User: An arginine sits at the centre of a nanobody's site on the PhiE125 gp8 family phage protein. What surrounds it?

The target is: MTMFLVTPPALEPVTIADARAFLRISTESEDDILGRLITTARELVEAETGLALIDQTWRLRVDRWPRSGRLALFKYPIKAVTGVVAYRPDGAAISFLPDEFALHHDRRPQRLYMAQYPDASTFCGIEVDFIAGFGESGVEVPDTLKQAILTLTAHLYESRAGVNADAVQRSFPPIVNQMVDSWRRISL

The starting nanobody is: QVQLVETGGGLVQPGGSLRLSCTASGFPFEQSDMNWVRQAPGKGLEWLSSIDVDGAFITYADSVKGRFTISRDNAKNTLYLQMNSLQPDDTAVYFCARDNEGTPEDEFDYWGQGTQVTVSS

The two are predicted to dock like this:
């Protein structure tokens, strides 16, 4: 199974002006690097939590639908499922109607239900397109997550010499871990 | 700690009926999808049925469709399997199982100890 970003978020949850104010930077001379650090911080928070903060479009590809009729989607929150397409071995595609699948229950992970799902003896692959996000702008993003992004942006700005994405994900500042902790998915 | 305890197994004649119960504790039962699975003597595990958190979405294996009915009572933390028209090849240990929410496919993270069902003349 493979999941990939189709349409990235149009905005970041916080602005460059927010970052300047947080870091007490009085000029716009570093706006380009601040913008890149905000994007990096947002991507790291999204990767750590499995959230989509600003509305973005994803595609999930699976070889077969689960026999229970339920397919888990590991982005949260799911705004809408926009398409389900199944492929025959000869490359022919069948699109399912919106009333043939449904998201039930605001659970995490959210599950896509399909009573008459594509049979594995007939189809060799299934693609699910969906929109995930809290909304179109930072207004709708929880404040603790926006604060986590600002704090991580400041950490990256002050630590510019030695921190890469892999190292940062493994060594989030303790306060950032506290801010995102309730949003992490925990498996037993 | 998570506990699942199956009851209601026993000896029954071909064509008979049994109702299995599974009592859950140690987790929010109403927030978990639940399953019935069986293991016949000398065979692997066979998934039978799934039910979602409120019973709005139910699926069955072809081998039991029309004969078995899954249900749940969230107020009593109990999962049920009504088994009708039982045949000798339904002889197995029957387990209830909790869906593993950490994966996109059907996997089960907790199981009961099972209850024996024997269909014999």
């Amino acid at each position: 199974m493979t999941m990939f970003l189709v349409t990235p978020p149009a905005l970041e949850p916080v602005t460059i002006a927010d970052a300047r104010a947080f870091l007490r930077i009085s000029t716009e001379s570093e706006d380009d690097i601040l913008g890149r650090l905000i994007t990096t911080a947002r991507e790291l928070v999204e990767a750590e939590t499995g959230l989509a903060l600003i509305d973005q479009t994803w595609r999930l590809r699976v070889d077969r639908w689960p026999r229970s009729g339920r397919l888990a989607l590991f982005k949260y929150p799911i705004k809408a499922v926009t398409g389900v397409v199944a492929y025959r071995p000869d490359g022919a595609a069948i699109s399912f109607l919106p009333d043939e699948f449904a998201l039930h229950h605001d659970r995490r992970p959210q599950r896509l239900y399909m009573a008459q799902y594509p049979d594995a003896s007939t189809f060799c692959g299934i693609e699910v397109d969906f929109i995930a996000g809290f909304g179109e702008s930072g207004v709708e993003v929880p404040d603790t997550l926006k604060q986590a992004i600002l704090t991580l942006t400041a950490h990256l700005y002050e630590s510019r010499a030695g921190v890469n994405a892999d190292a940062v994900q493994r060594s989030f500042p303790p306060i950032v871990n506290q801010m995102v902790d309730s949003w992490r998915r925990i498996s037993l | 700690q998570v506990q699942l305890v199956e009851t209601g197994g026993g000896l029954v004649q071909p064509g008979g009926s049994l109702r299995l119960s599974c009592t859950a504790s140690g987790f929010p039962f109403e927030q978990s999808d639940m399953n019935w699975v069986r293991q016949a003597p000398g065979k692997g595990l066979e998934w039978l049925s799934s039910i979602d958190v409120d019973g709005a979405f139910i699926t069955y294996a072809d081998s039991v469709k029309g004969r078995f009915t899954i249900s749940r009572d969230n107020a009593k933390n109990t999962l049920y399997l009504q088994m009708n028209s039982l045949q000798p090849d339904d002889t197995a240990v029957y387990f209830c199982a909790r869906d593993n929410e950490g994966t996109p496919e059907d996997e089960f993270d907790y199981w009961g100890q099972g209850t024996q069902v024997t269909v014999s003349s």

Expert: That is target Arg70, on a strand, with Arg107 and Arg111 adding positive charge nearby and Tyr113 and Phe74 offering aromatic surfaces. Every structure and binding effect here is computed rather than measured. Numbering runs sequentially along each chain, not by an antibody scheme.

User: What does D54R+D106Y do?

Expert: Binder Asp54 in CDR2 grazes target His105, while Asp106 in CDR3 contacts target Pro66 and Ser68 and forms a salt bridge with Arg70. The variant is predicted to weaken binding and has no reliable pose. Removing acids beside a basic site is a plausible cause.

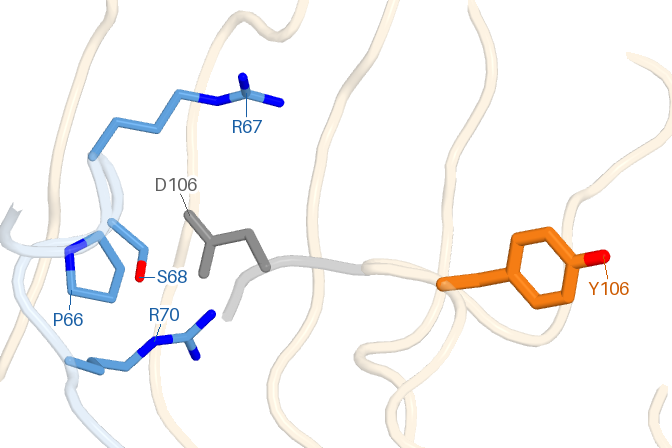
D106Y is overlaid on the earlier pose near target Pro66, Ser68 and Arg70, with the old side chain gray, the new orange and the target blue. The close-ups each come from a single predicted structure, whose polar contacts are dashed; the description keeps to bonds found in a majority of the models.

User: And E105A?

Expert: Binder Glu105 in CDR3 only brushes target Pro66. The replacement is predicted to strengthen binding, making this the working design. Ala105 rests against Pro66, and binder Asn35 gains a hydrogen bond to target Arg70. A methyl group probably suits the proline ring better than a carboxylate.

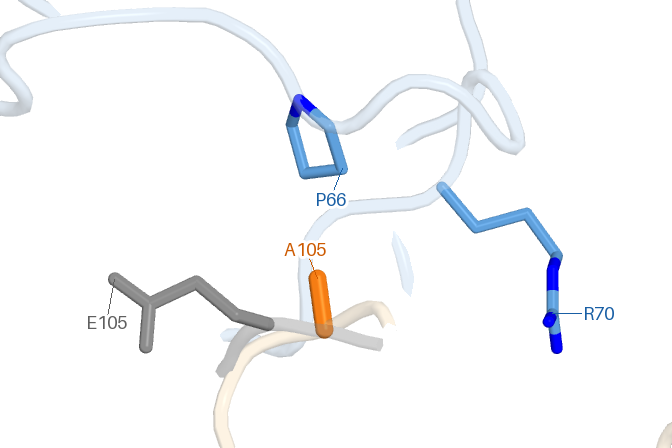
E105A is shown with target Pro66 and Arg70.

User: What about N35D+D99S+N100Q+T103N?

Expert: Binder Asn35 in CDR1 hydrogen-bonds to target Arg70. In CDR3, Asp99 pairs with target Arg70 and Arg111, Asn100 skims Leu188, and Thr103 skims Ala72 and Phe74. Predicted binding weakens. Asp35 gains a salt bridge to Arg70, but Ser99 manages only a hydrogen bond, and binder Pro104 loses a backbone bond to target Ala72. Those losses may outweigh the gain.

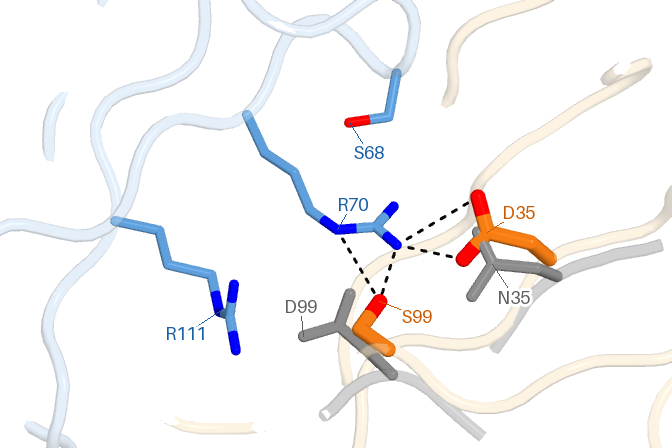
D99S+N35D is shown with target Ser68, Arg70 and Arg111.

User: How does D33E fare?

Expert: Binder Asp33 in CDR1 forms salt bridges with target Arg70, Arg107 and Arg111. Predicted binding is essentially unchanged, so Asp33 stays. Glu33 trades the Arg107 bridge for a hydrogen bond to target Tyr113, apparently an even exchange.

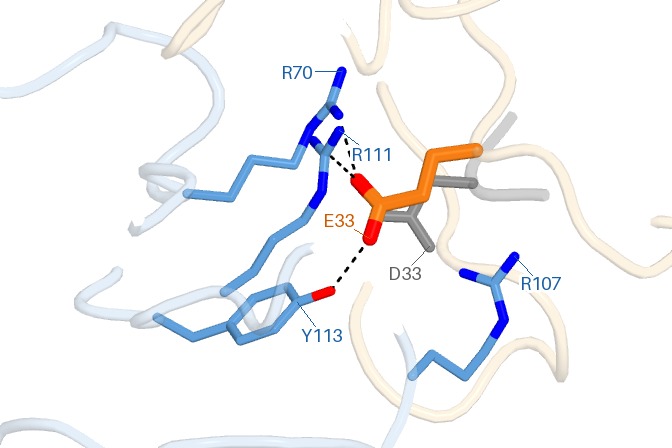
D33E is shown with target Arg70, Arg107, Arg111 and Tyr113.

User: What happens with F57T+P104A?

Expert: Binder Phe57 in CDR2 lies against target Tyr113, Met114 and Ala115; Pro104 meets target Met1, Phe74 and the Ala72 backbone. The pair is predicted to strengthen binding and joins the working design. Thr57 hydrogen-bonds to target Arg70 and touches His104 and Tyr113, while Ala104 keeps only Met1. New CDR2 bonds may compensate for those that binder Asn35 and Asp99 lose to Arg70, though neither replacement can be credited alone.

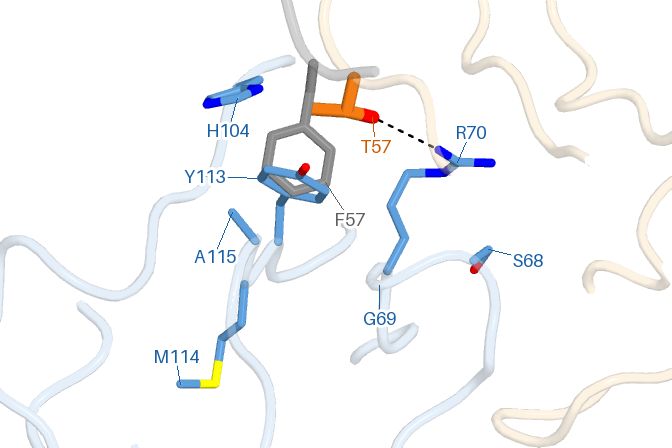
F57T is shown with target Arg70, His104 and Tyr113.

User: And Q31W+S32Y+S50Q+T103W?

Expert: Binder Gln31 and Thr103 make glancing contacts, and Ser32 in CDR1 makes no lasting one. Ser50 in CDR2 touches target Ser68 and hydrogen-bonds to Arg70. This variant is predicted to weaken binding greatly. No dependable pose emerges, so crowding by the larger side chains is only a guess.

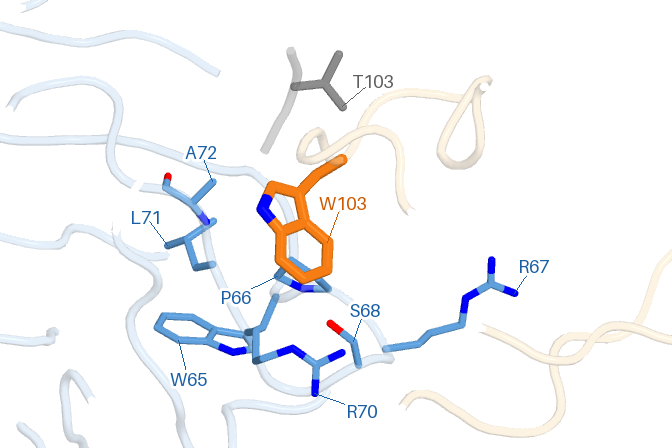
T103W is overlaid on the earlier pose near target Trp65, Arg70 and Ala72.

User: What does D52A+V53D do?

Expert: Both binder residues sit in CDR2 against target His105, and Asp52 also touches Arg70. Predicted binding weakens sharply, with no trustworthy pose. The pair may disrupt packing around the histidine.

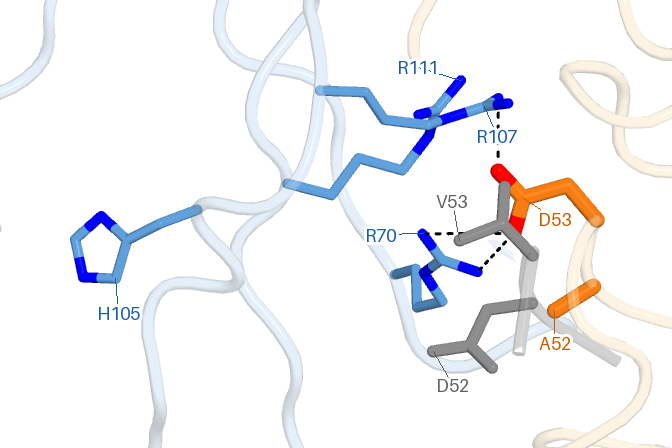
V53D+D52A is shown with target Arg70, His105 and Arg107.

User: How about S50T+I51E+T57I+T59L?

Expert: In the binder's CDR2, Ser50 and Thr57 hydrogen-bond to target Arg70, Ile51 hardly reaches it, and Thr59 bonds to the target's Ser68 backbone. Binding is predicted to weaken greatly, and the pose is uncertain. Losing the hydroxyls at 57 and 59 could contribute, as could the new charge at 51.

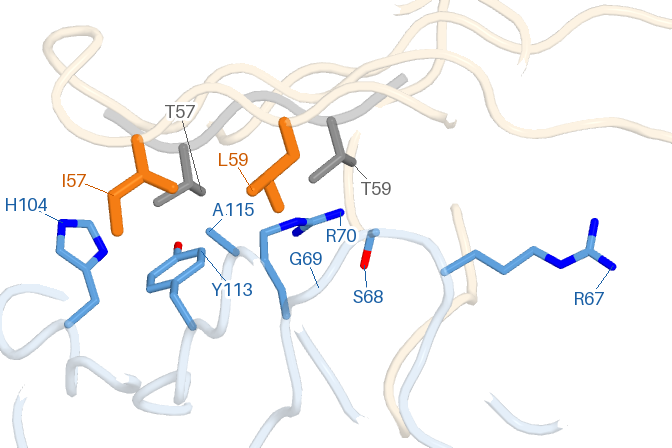
T59L+T57I is shown with target Ser68, Arg70 and Tyr113.

User: And T57Y?

Expert: Binder Thr57 holds target Arg70 through both backbone and side chain, and touches His104 and Tyr113. The replacement is predicted to weaken binding. Tyr57 keeps the packing but loses the Arg70 bonds, which likely explains the drop.

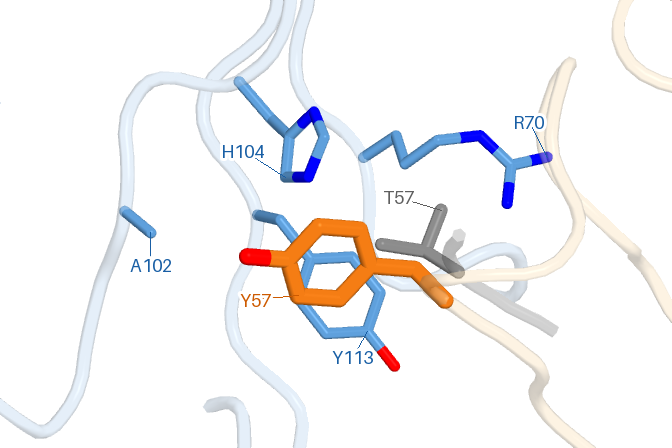
T57Y is shown with target Arg70, His104 and Tyr113.

User: What about D52A+T57F?

Expert: Binder Asp52 leans on target Arg70 and His105, and Thr57 bonds to that arginine. Predicted binding weakens. Both new residues settle against target Tyr113, while binder Ser50 releases Arg70, and Val53 and Asp54 release His105. The new packing seems insufficient to cover those losses.

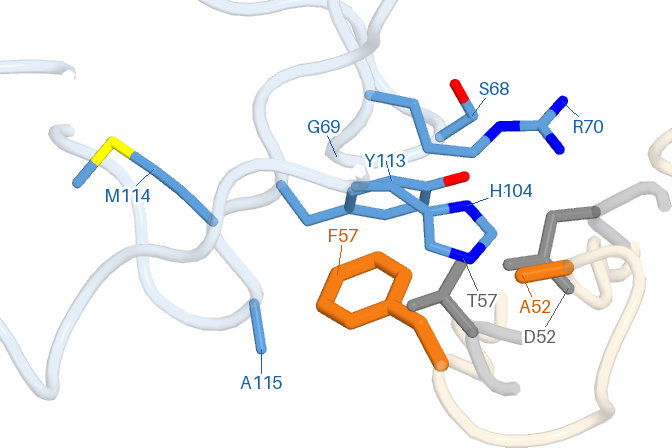
T57F+D52A is shown with target Arg70, His104 and Tyr113.

User: And D52A alone?

Expert: Binder Asp52 again starts against target Arg70 and His105. Its replacement is predicted to weaken binding severely. Ala52 scarcely reaches Arg70, and neighbouring binder residues lose contacts with Arg70 and His105, suggesting that Asp52 positions CDR2. The previous variant's milder loss implies that Phe57 cushions the damage.

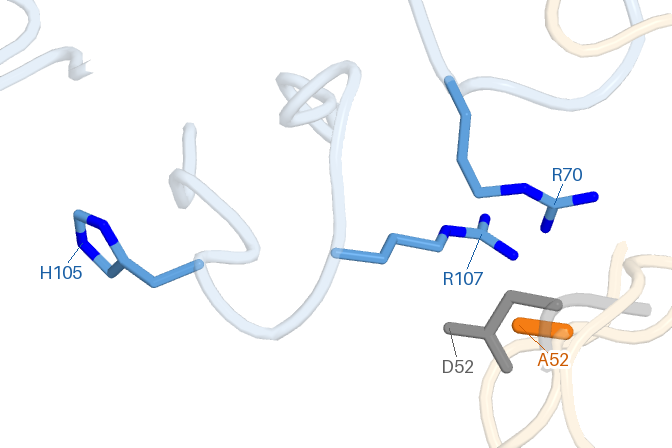
D52A is shown with target Arg70, His105 and Arg107.

User: What does A104V do?

Expert: Binder Ala104 touches target Met1. Predicted binding stays about level, and the working design keeps alanine. Val104 still meets Met1, and binder Ala105 regains target Pro66, apparently too little to matter.

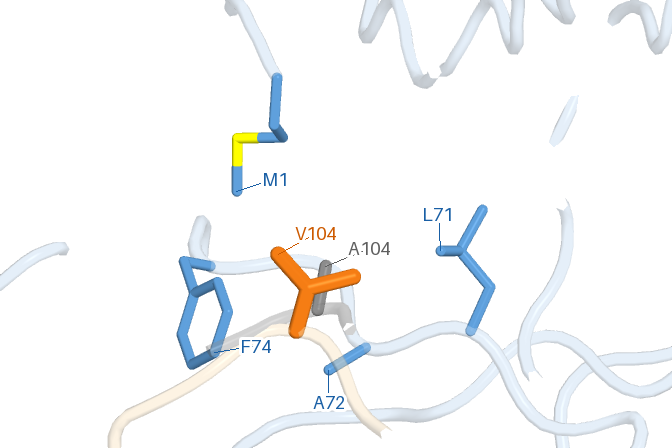
A104V is shown with target Met1, Leu71, Ala72 and Phe74.

User: How does V53L+T57F+D99E+A104V fare?

Expert: Binder Val53 touches target His105, Thr57 bonds to Arg70, Asp99 grazes Arg70, and Ala104 meets Met1. The combination is predicted to strengthen binding and becomes the working design. Leu53 extends to target Arg107, and Glu99 forms a salt bridge with Arg70. Phe57 covers target Gly69, Arg70 and Tyr113 through Ala115, while Val104 adds Leu71, Phe74 and a backbone bond to Ala72. Longer reach and fuller packing probably help, but the individual contributions are unresolved.

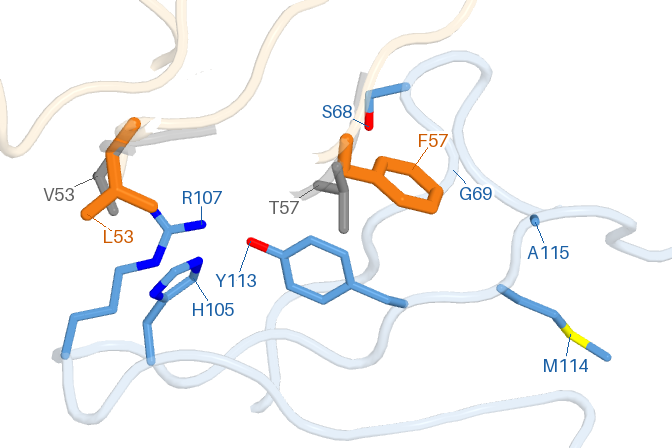
T57F+V53L is shown with target His105, Arg107 and Tyr113.

User: And Q31D+L53D?

Expert: Binder Gln31 in CDR1 brushes target Arg107, and Leu53 lies against His105 and Arg107. Predicted binding weakens greatly, even though Asp31 bonds to Arg107 through its backbone and Asp53 forms a salt bridge with it. The His105 contact disappears, and the new ion pair may not repay the cost of stripping water from a carboxylate.

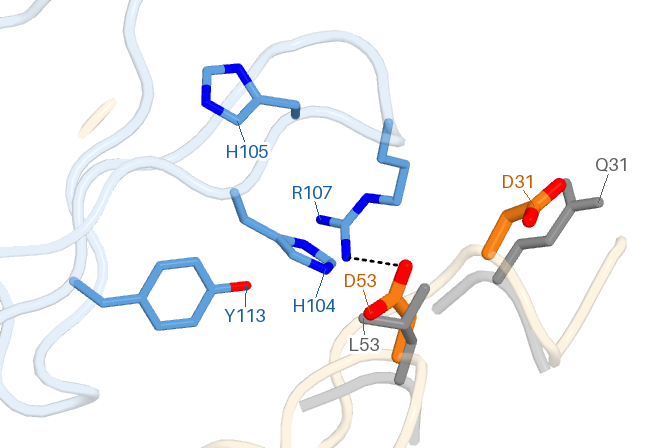
L53D+Q31D is shown with target His105 and Arg107.

User: What about F57M?

Expert: Binder Phe57 spans target Gly69, Arg70 and Tyr113 through Ala115. The replacement is predicted to weaken binding sharply. Met57 touches target Arg70, His104 and Tyr113 but leaves Gly69, Met114 and Ala115, while binder Asp52 and Thr59 lose hydrogen bonds. A flexible chain probably cannot cover this patch as the flat ring does.

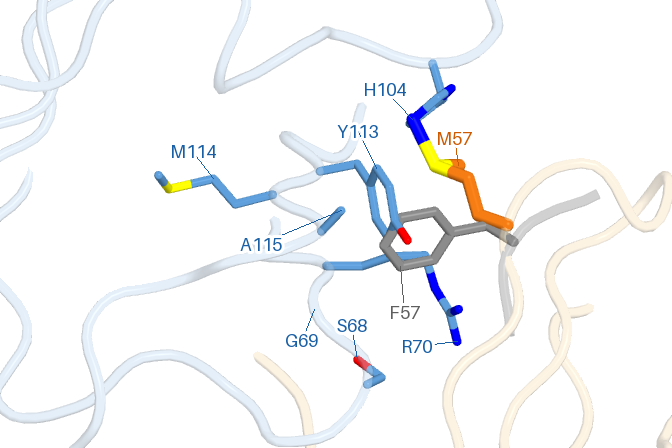
F57M is shown with target Gly69, Arg70, Tyr113, Met114 and Ala115.

User: Which design is best overall, and what does this target want?

Expert: The best carries V53L+D99E+P104V+E105A, with Phe57 restored. Its interface is confidently modelled, and it is predicted to bind far more strongly than the starting nanobody.

Its sequence is: QVQLVETGGGLVQPGGSLRLSCTASGFPFEQSDMNWVRQAPGKGLEWLSSIDLDGAFITYADSVKGRFTISRDNAKNTLYLQMNSLQPDDTAVYFCARENEGTVADEFDYWGQGTQVTVSS

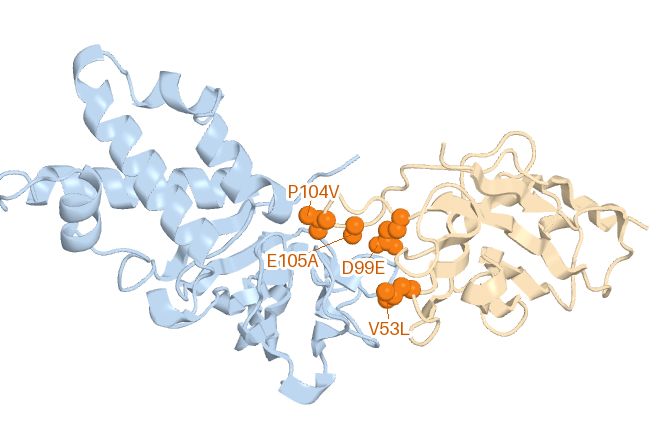
The final complex shows the target in pale blue and the binder in pale orange, with side chains that differ from the start as orange spheres.

The predictions favor acids at binder positions 33 and 99 facing target Arg70, with aspartate or glutamate serving at 33. They favor Asp52 beside target Arg70 and Tyr113, and Phe57 across the Tyr113 patch, although threonine offers a hydrogen-bonding alternative at 57.

Nonpolar side chains complete the favored interface: Leu53 against target His105, Val104 against Met1, Leu71 and Phe74, and Ala105 against Pro66. Binder Ser50, Thr59 and Asp106 hold the target's Pro66 to Ser68 loop, though none is varied alone.

The predictions argue against alanine at binder position 52 and methionine or tyrosine at 57. From combined replacements only, they also discourage aspartate at 53 and adding several bulky residues around the rim.